Biochemist: What is the target, and where does the antibody Fv sit on it?

Structural biologist: It is large ribosomal subunit protein uL29 from Candidatus Doudnabacteria. The site spans its N-terminal loop, the helix just after it and one face of a later helix. All the structures and outcomes here are computed predictions, not measurements.

Biochemist: The target sequence is: MATEFYQSVELRTKTPEQLQRILSERQEKYRHLRFKVSSREVKNHRELRYMRREIARIQTTLNQKRAGAQPAADATK

The starting design is: VH: EVQLVQSGAEVKKPGESLRISCKGSGYTSDDDYFTWVRQMPGKGLEWMGRIDPDDSETNYSPSFQGHVTISADKSISTAYLQWSSLKASDTAMYYCARSRLDRSYILDYWGQGTLVTVSS VL: DIQMTQSPSSLSASVGDRVTITCRASQSVDLRLNWYQQKPGKAPKLLIYAALALQSGVPSRFSGSGSGTDFTLTISSLQPEDFATYYCQQYYNPSSLTFGQGTKVEIK

Co-folded model of the target and the binder:
């Protein structure tokens, strides 16, 4: 079974409320898959790694939006 | 650099069997499905199906279910598309494509195509 | 299956023109839509993924917009090398990917 991963561009279009809902959903799917892998029902560990990465991307995007101000990432330095 | 190299052009008669191949090189461990796409002469792209080479999990478009077989050999990074009995309507260009695991349905890399001609 | 309908089927335009190609899905595909370019005799090439994101190595004159059912590929200033056929492709349903029928762009 293939899991559709959110791309960063997709996540940036979401509100904090939407991101929180997505985050909760992905954490639930991750917990379920981790159990299947540890019980050897699923043999491909790569999906677990990519789900962890997706969760991290969602959390980062959510944190950035909740901070309110865009970081002063002006590359004029 | 990822490259997908497909087997050469084929000229066949109706009723003959055929297997064409798509071999990948230059991979990272993050590569995902092999996908087959048909393009009939002068027509658009049609998704035929895909295979996860790690466990041979295969999905077919409803239009191709039962008409072709998709398989893979992970040990040589190769996917196959196979007909047991070709029809004239199978005349087309066949592309393989490959995606990355973190964007499994986005076709990042494409082979050069294999032209299959089926005529009586 | 989710039907993808492109408009127009073909067009002719001059170098420097702004070109827009639309893709309409029979039901919402969110942002799960890709755009590909295919030049005569060549394999398709990914241009835009997730409706909005420019693939690495693709010129910035290409852009994607839209969500849900209506999507647009824009070429801000058409170049001679942009003669090609363009396809949209949804991946909202991972069990049945579908392509639009294509839009052929000819350079006057």
């Amino acid at each position: 079974m293939a899991t559709e991963f959110y791309q960063s561009v997709e996540l940036r279009t979401k509100t904090p409320e939407q991101l929180q809902r997505i985050l909760s959903e992905r954490q639930e799917k991750y917990r379920h898959l981790r159990f299947k892998v540890s019980s050897r029902e699923v043999k491909n560990h790569r999906e677990l790694r990519y789900m962890r990465r997706e969760i991290a991307r969602i959390q980062t995007t959510l944190n950035q939006k909740r901070a309110g101000a865009q970081p002063a990432a002006d590359a004029t330095k | 650099e990822v490259q997908l190299v497909q087997s050469g052009a084929e000229v066949k008669k109706p009723g003959e069997s055929l297997r064409i191949s798509c071999k990948g090189s230059g991979y990272t461990s993050d590569d995902d499905y092999f996908t087959w796409v048909r393009q009939m002469p002068g027509k658009g792209l049609e998704w035929m199906g895909r295979i996860d080479p790690d466990d041979s999990e295969t999905n077919y478009s409803p239009s191709f279910q039962g008409h072709v077989t998709i398989s893979a050999d992970k040990s040589i990074s190769t996917a196959y598309l196979q007909w047991s009995s070709l029809k004239a309507s199978d005349t087309a260009m066949y592309y393989c494509a490959r995606s990355r695991l973190d964007r499994s349905y986005i076709l990042d890399y494409w082979g050069q195509g294999t032209l299959v001609t089926v005529s009586s | 299956d989710i039907q993808m309908t492109q408009s127009p089927s073909s067009l002719s335009a001059s170098v420097g023109d702004r070109v827009t190609i639309t893709c309409r899905a029979s039901q919402s595909v969110d942002l799960r839509l890709n755009w590909y370019q295919q030049k005569p005799g060549k394999a398709p090439k990914l241009l835009i993924y997730a409706a909005l994101a420019l693939q690495s190595g693709v010129p910035s004159r290409f852009s994607g917009s839209g969500s849900g059912t209506d999507f647009t590929l824009t070429i801000s200033s058409l170049q001679p090398e942009d003669f090609a056929t363009y396809y949209c492709q949804q991946y909202y349903n991972p069990s049945s990917l579908t392509f639009g029928q294509g839009t052929k762009v000819e350079i006057k």

Structural biologist: Numbering runs sequentially along each chain. Binder residues carry VH or VL, and unprefixed residues are the target's. Each mutant is made from, and compared with, the best design so far, the incumbent.

Biochemist: Does VH D55->N with VL Y92->Q gain or lose predicted affinity?

Structural biologist: Neither; predicted affinity is about the same. VH N55 gives up the aspartate's contact with K43 and only grazes N44, while VL Q92 loses a faint touch on E4. Both positions seem peripheral, and the starting design stays.

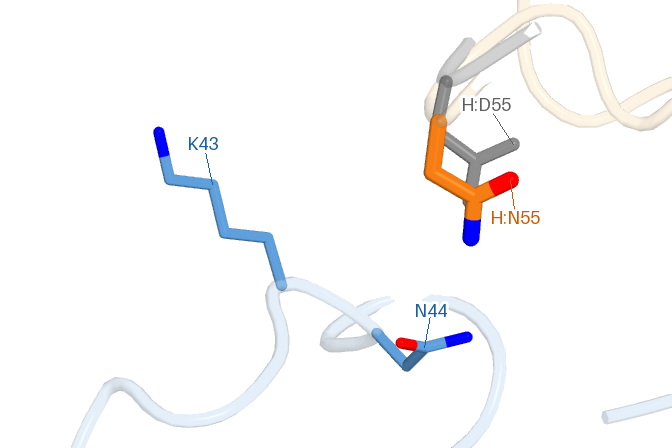
VH D55->N beside K43 and N44, with the old side chain gray, the new one orange and target residues blue. The close-ups each come from a single predicted structure, whose polar contacts are dashed; some don't hold up in repeat predictions, and the text doesn't count them.

Biochemist: Does VH D102->E retain, exceed or fall short of the incumbent's predicted binding?

Structural biologist: It retains it in the prediction. The longer acid keeps the backbone hydrogen bond to Q7 and the contact with Y50, and forms salt bridges with R53 and R57. But the pose shifts and VL R32 loses its bridge to E4, which may offset the gain.

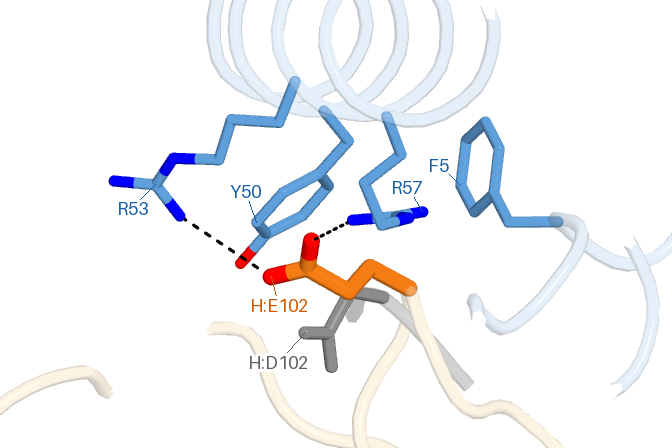
VH D102->E with F5, Y50, R53 and R57.

Biochemist: Is VL A50->Q predicted to bind less well?

Structural biologist: Yes, far weaker binding is predicted. The alanine lies against Q7 and E10, and with glutamine the complex cannot be placed reliably. I infer that there is little room for a longer side chain.

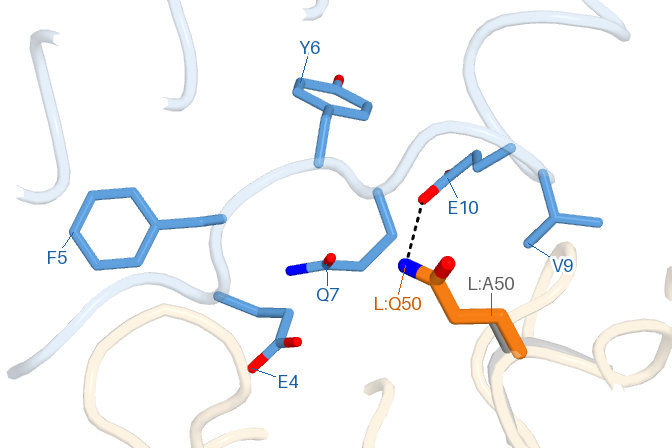
VL A50->Q with Q7, V9, E10 and nearby loop residues.

Biochemist: Is computed affinity gained or lost with VH D31->E and VH D102->A?

Structural biologist: Neither, by prediction. VH E31 loses the backbone hydrogen bond to R46. VH A102 still bonds to Q7 through the backbone and rests on F5 and Y50, suggesting that the acid at VH 102 is dispensable here.

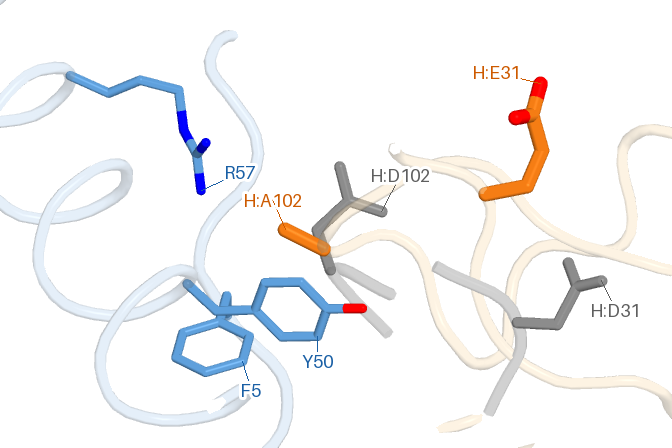
VH D31->E and VH D102->A with F5, Y50 and R57.

Biochemist: How does VH D52->G with VL A50->E and VL Y91->N compare with the incumbent?

Structural biologist: Its predicted binding falls far short, with no dependable model of the complex. VH D52 only brushes N44 and R46 in the incumbent, as VL Y91 does E4 and E10. A glutamate at VL 50 could crowd and repel E10, but the three edits cannot be separated.

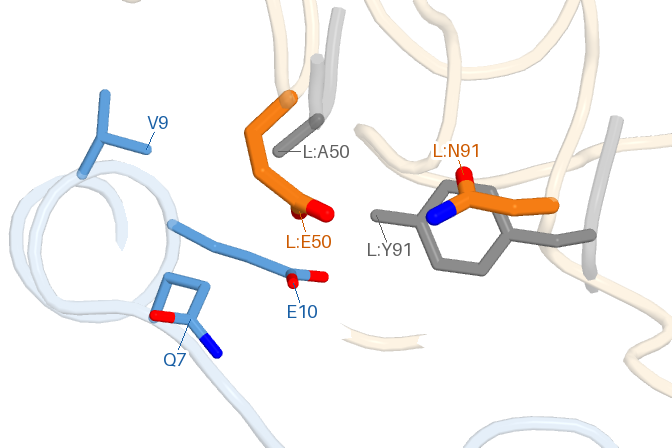
VL A50->E and VL Y91->N with Q7, V9 and E10.

Biochemist: Is weaker binding expected from VL P94->R?

Structural biologist: No, comparable binding is expected. Arginine lies against E4 as the proline does, without forming a salt bridge. Meanwhile the bridges from VL D30 to K14 and VL R32 to E4 disappear, at no evident net cost.

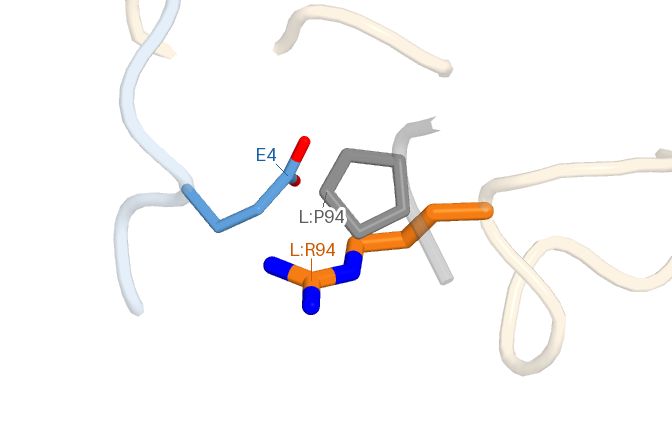
VL P94->R beside E4.

Biochemist: Does VH Y105->F gain or lose predicted affinity?

Structural biologist: Neither, as modelled. The ring's contact moves from A2 to E4, and the tyrosine hydroxyl appears to contribute little.

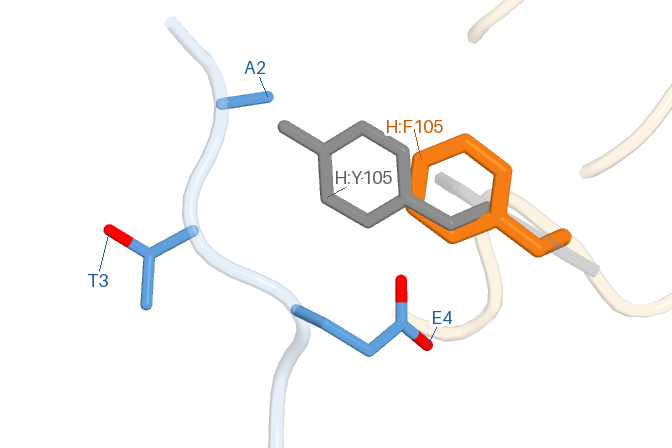
VH Y105->F with A2, T3 and E4.

Biochemist: Does VL P94->V match the incumbent, exceed it or fall short?

Structural biologist: It is predicted to match it, although valine makes only glancing contact with E4. With proline, arginine and valine all comparable, this position looks permissive. The starting design is still the incumbent.

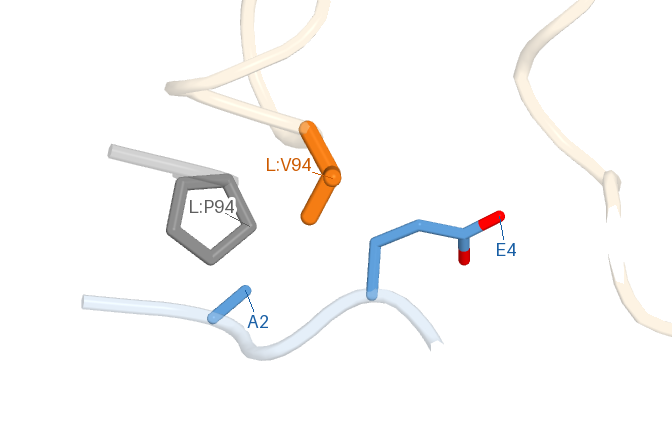
VL P94->V with A2 and E4.

Biochemist: Is weaker binding predicted for VH D52->F, VH Y105->M and VL A53->G together?

Structural biologist: No, better binding is predicted, and this becomes the incumbent. The edited residues' contacts don't explain it: VH F52 just skims N44, VH M105 loses the tyrosine's contact with A2, and VL G53 loosens from V9. Elsewhere VH D31 and VH R100 gain hydrogen bonds to Y50, while VH D54 loses its bridge to R46. The Fv may settle better on that helix, but no single edit can take the credit.

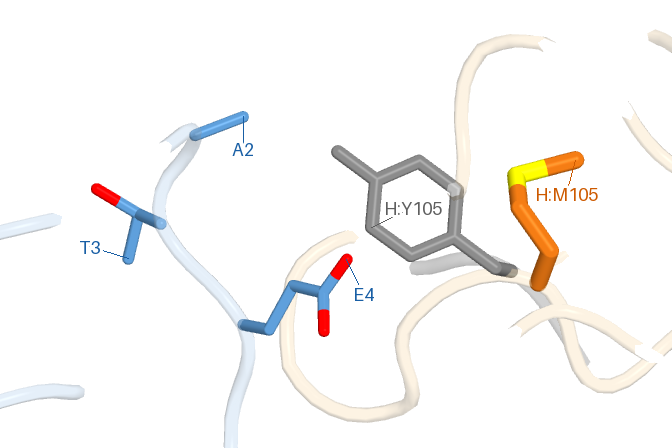
VH Y105->M with A2, T3 and E4.

Biochemist: Does VH L101->Y gain or lose modelled affinity?

Structural biologist: It gains predicted affinity and is carried forward. Where leucine touches only Y50, tyrosine reaches F5, R46, E47 and Y50. Its broad ring plausibly fills the space between the N-terminal loop and the later helix. Around it, VH F52 settles on R46, VH D54 regains its bridge to R46, and VH D31 pairs with R49.

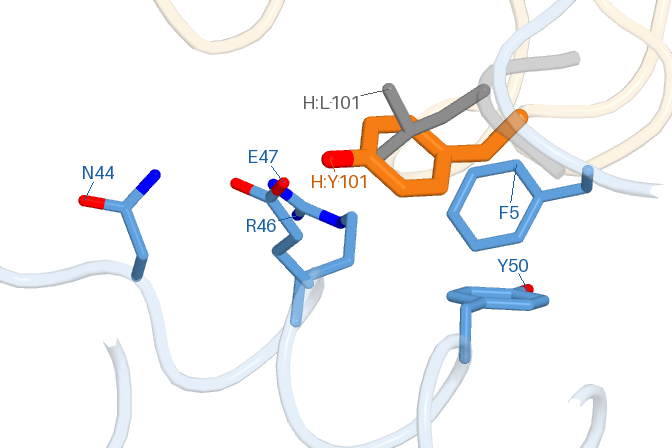
VH L101->Y with F5, N44, R46, E47 and Y50.

Biochemist: Does VH S104->P retain, exceed or fall short of that predicted binding?

Structural biologist: It retains it, computationally. The serine has no lasting contact, whereas proline meets A2, as does VH Y33. That modest extra packing is apparently not enough, and the incumbent stands.

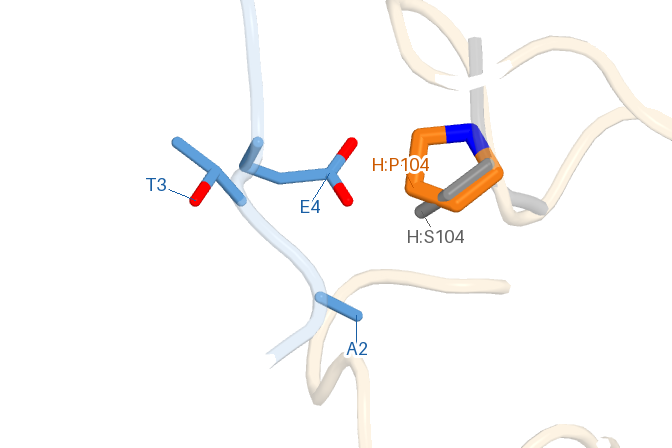
VH S104->P with A2, T3 and E4.

Biochemist: Is VH S104->P with VH M105->S expected to bind less well?

Structural biologist: No, better binding is expected, and both edits are kept. Neither old residue holds the target steadily. Now the proline lies along A2, T3 and E4, VH S105 hydrogen-bonds to E4 through both backbone and side chain, and VH D102 pairs its backbone with that of F5. Since proline alone changes little, the serine makes the difference in this setting, probably by letting the two loops close together.

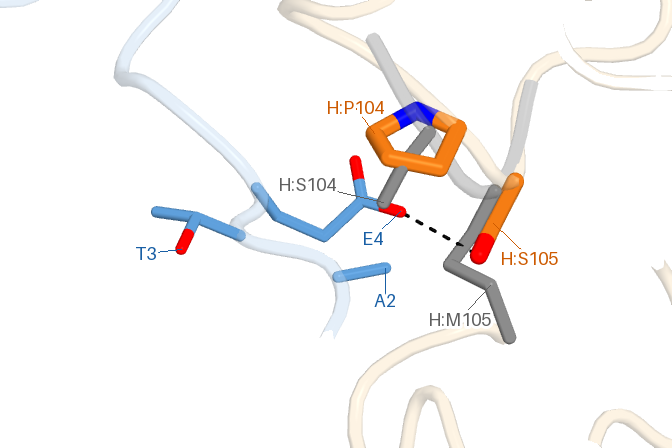
VH S104->P and VH M105->S with A2, T3 and E4.

Biochemist: Is computed affinity gained or lost with VH Y101->L and VH P104->T?

Structural biologist: Predicted affinity is lost. Leucine keeps to the helix at R46, E47 and Y50 but lets go of F5, as does VH D102. Threonine hydrogen-bonds to E4 but lacks the proline's packing along A2 to E4. The tyrosine's earlier gain makes its removal a likely contributor, though the threonine may share the cost.

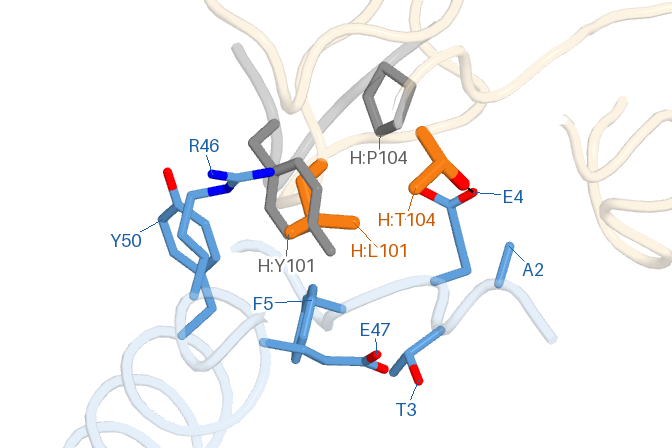
VH Y101->L and VH P104->T with A2 to F5, R46, E47 and Y50.

Biochemist: Where does VH D31->N with VH Y101->L and VL A50->S stand against the incumbent?

Structural biologist: Far short of it in predicted binding. VH D31 bridges R46 and R49 and hydrogen-bonds to Y50, whereas neutral asparagine hardly reaches R46. Leucine again misses F5, and VL S50 keeps the contact with E10. Losing both the charge pairs and the hold on F5 could explain the drop, but no edit is isolated.

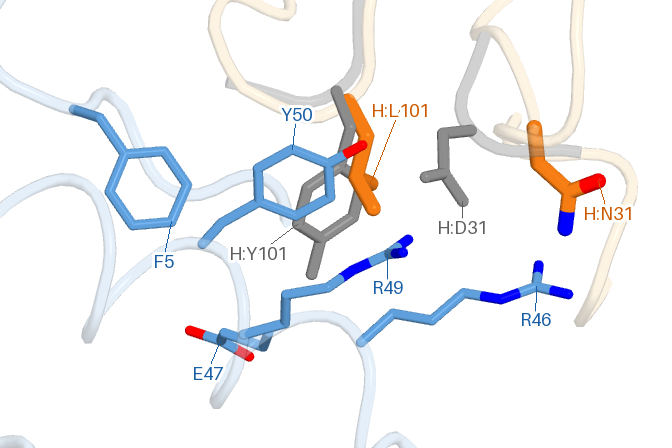
VH D31->N and VH Y101->L with F5, R46, E47, R49 and Y50.

Biochemist: Is VH Y33->F with VH E57->Y predicted to bind less well?

Structural biologist: No, comparable binding is predicted, so the incumbent stays. VH F33 keeps a ring against A2. VH Y57 trades the glutamate's hydrogen bond to the M1 backbone for packing across M1 and A2, seemingly an even exchange.

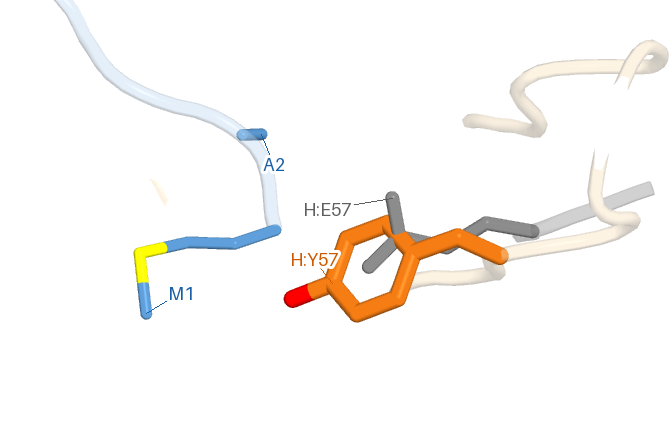
VH E57->Y with M1 and A2.

Biochemist: Does VH Y33->I with VH S105->K gain or lose modelled affinity?

Structural biologist: It loses a great deal of predicted affinity. Isoleucine fails to hold A2 as the ring does. Lysine leans on E4 without a salt bridge or the serine's hydrogen bonds, and the backbone pairing between VH D102 and F5 goes. Either edit could be loosening the N-terminal loop.

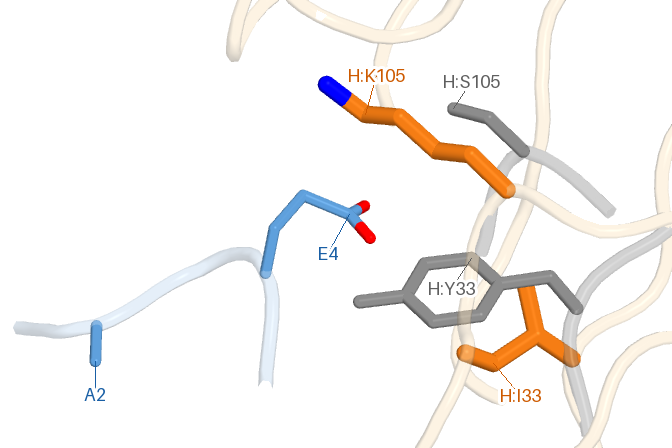
VH Y33->I and VH S105->K with A2 and E4.

Biochemist: Does VH R50->Y retain, exceed or fall short of the incumbent's predicted binding?

Structural biologist: It retains it, as computed, and is not adopted. The arginine scarcely meets A2, while tyrosine packs there and hydrogen-bonds to its backbone. The contacts don't explain why this brings no gain.

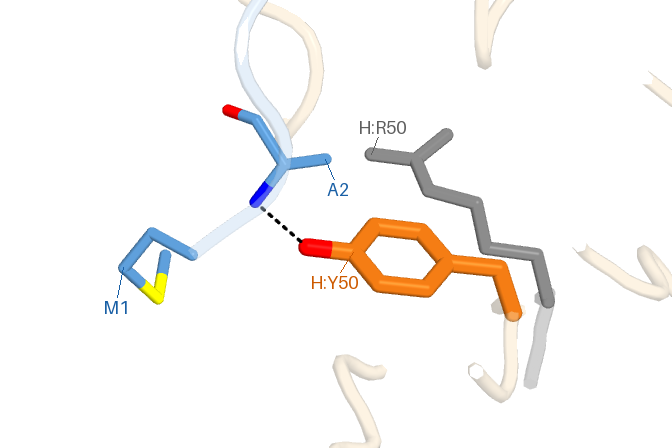
VH R50->Y with M1 and A2.

Biochemist: Is VH S105->L expected to bind less well?

Structural biologist: Yes, weaker binding is expected. Leucine makes no stable contact, so the hydrogen bonds to E4 vanish, along with VH D102's backbone pairing with F5 and VH P104's contact with T3. This single edit supports the idea that a small polar residue keeps the loops aligned.

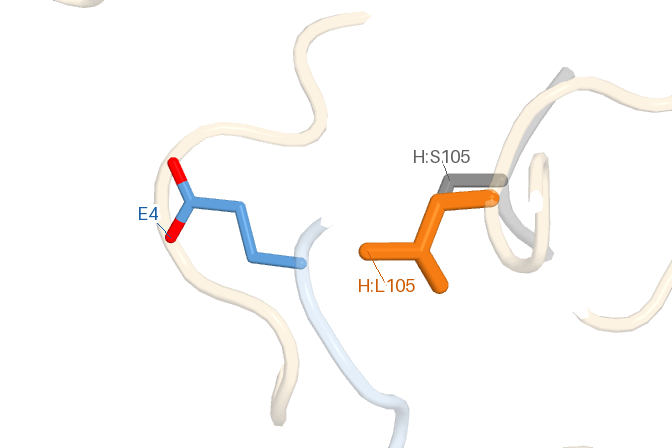
VH S105->L beside E4.

Biochemist: Which design is best overall?

Structural biologist: The one carrying VH D52->F, VH L101->Y, VH S104->P, VH Y105->S and VL A53->G. It is predicted to bind far better than the start, with a confidently modelled interface. Its sequence is: VH: EVQLVQSGAEVKKPGESLRISCKGSGYTSDDDYFTWVRQMPGKGLEWMGRIFPDDSETNYSPSFQGHVTISADKSISTAYLQWSSLKASDTAMYYCARSRYDRPSILDYWGQGTLVTVSS VL: DIQMTQSPSSLSASVGDRVTITCRASQSVDLRLNWYQQKPGKAPKLLIYAALGLQSGVPSRFSGSGSGTDFTLTISSLQPEDFATYYCQQYYNPSSLTFGQGTKVEIK

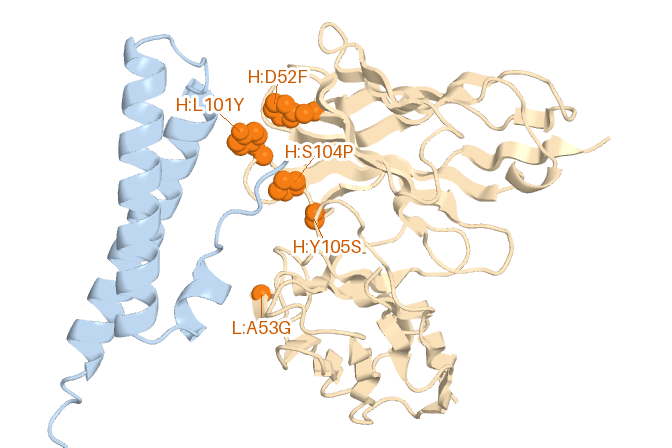
The whole final complex, with the target pale blue, the binder pale orange and side chains that differ from the start as orange spheres.

Biochemist: So what does this target want from a binder?

Structural biologist: The predictions favor a heavy-chain CDR3 that holds the N-terminal loop and the later helix at once. That means tyrosine at VH 101 across F5, R46 and Y50, backbone bonds from VH 102 to F5 and Q7, and proline at VH 104 paired with a small hydrogen-bonding serine at VH 105 for E4. Less directly, they favor acids at VH 31 and VH 54 facing the helix's arginines, and rings at VH 33 against A2 and VH 52 against R46. The light chain covers V9, E10 and T13, with alanine preferred at VL 50.

They argue against longer side chains at VL 50, bulky replacements for the serine at VH 105, and edits that release F5. Extra contacts at the N-terminal tip, or substitutions at VL 94, bring no predicted gain by themselves.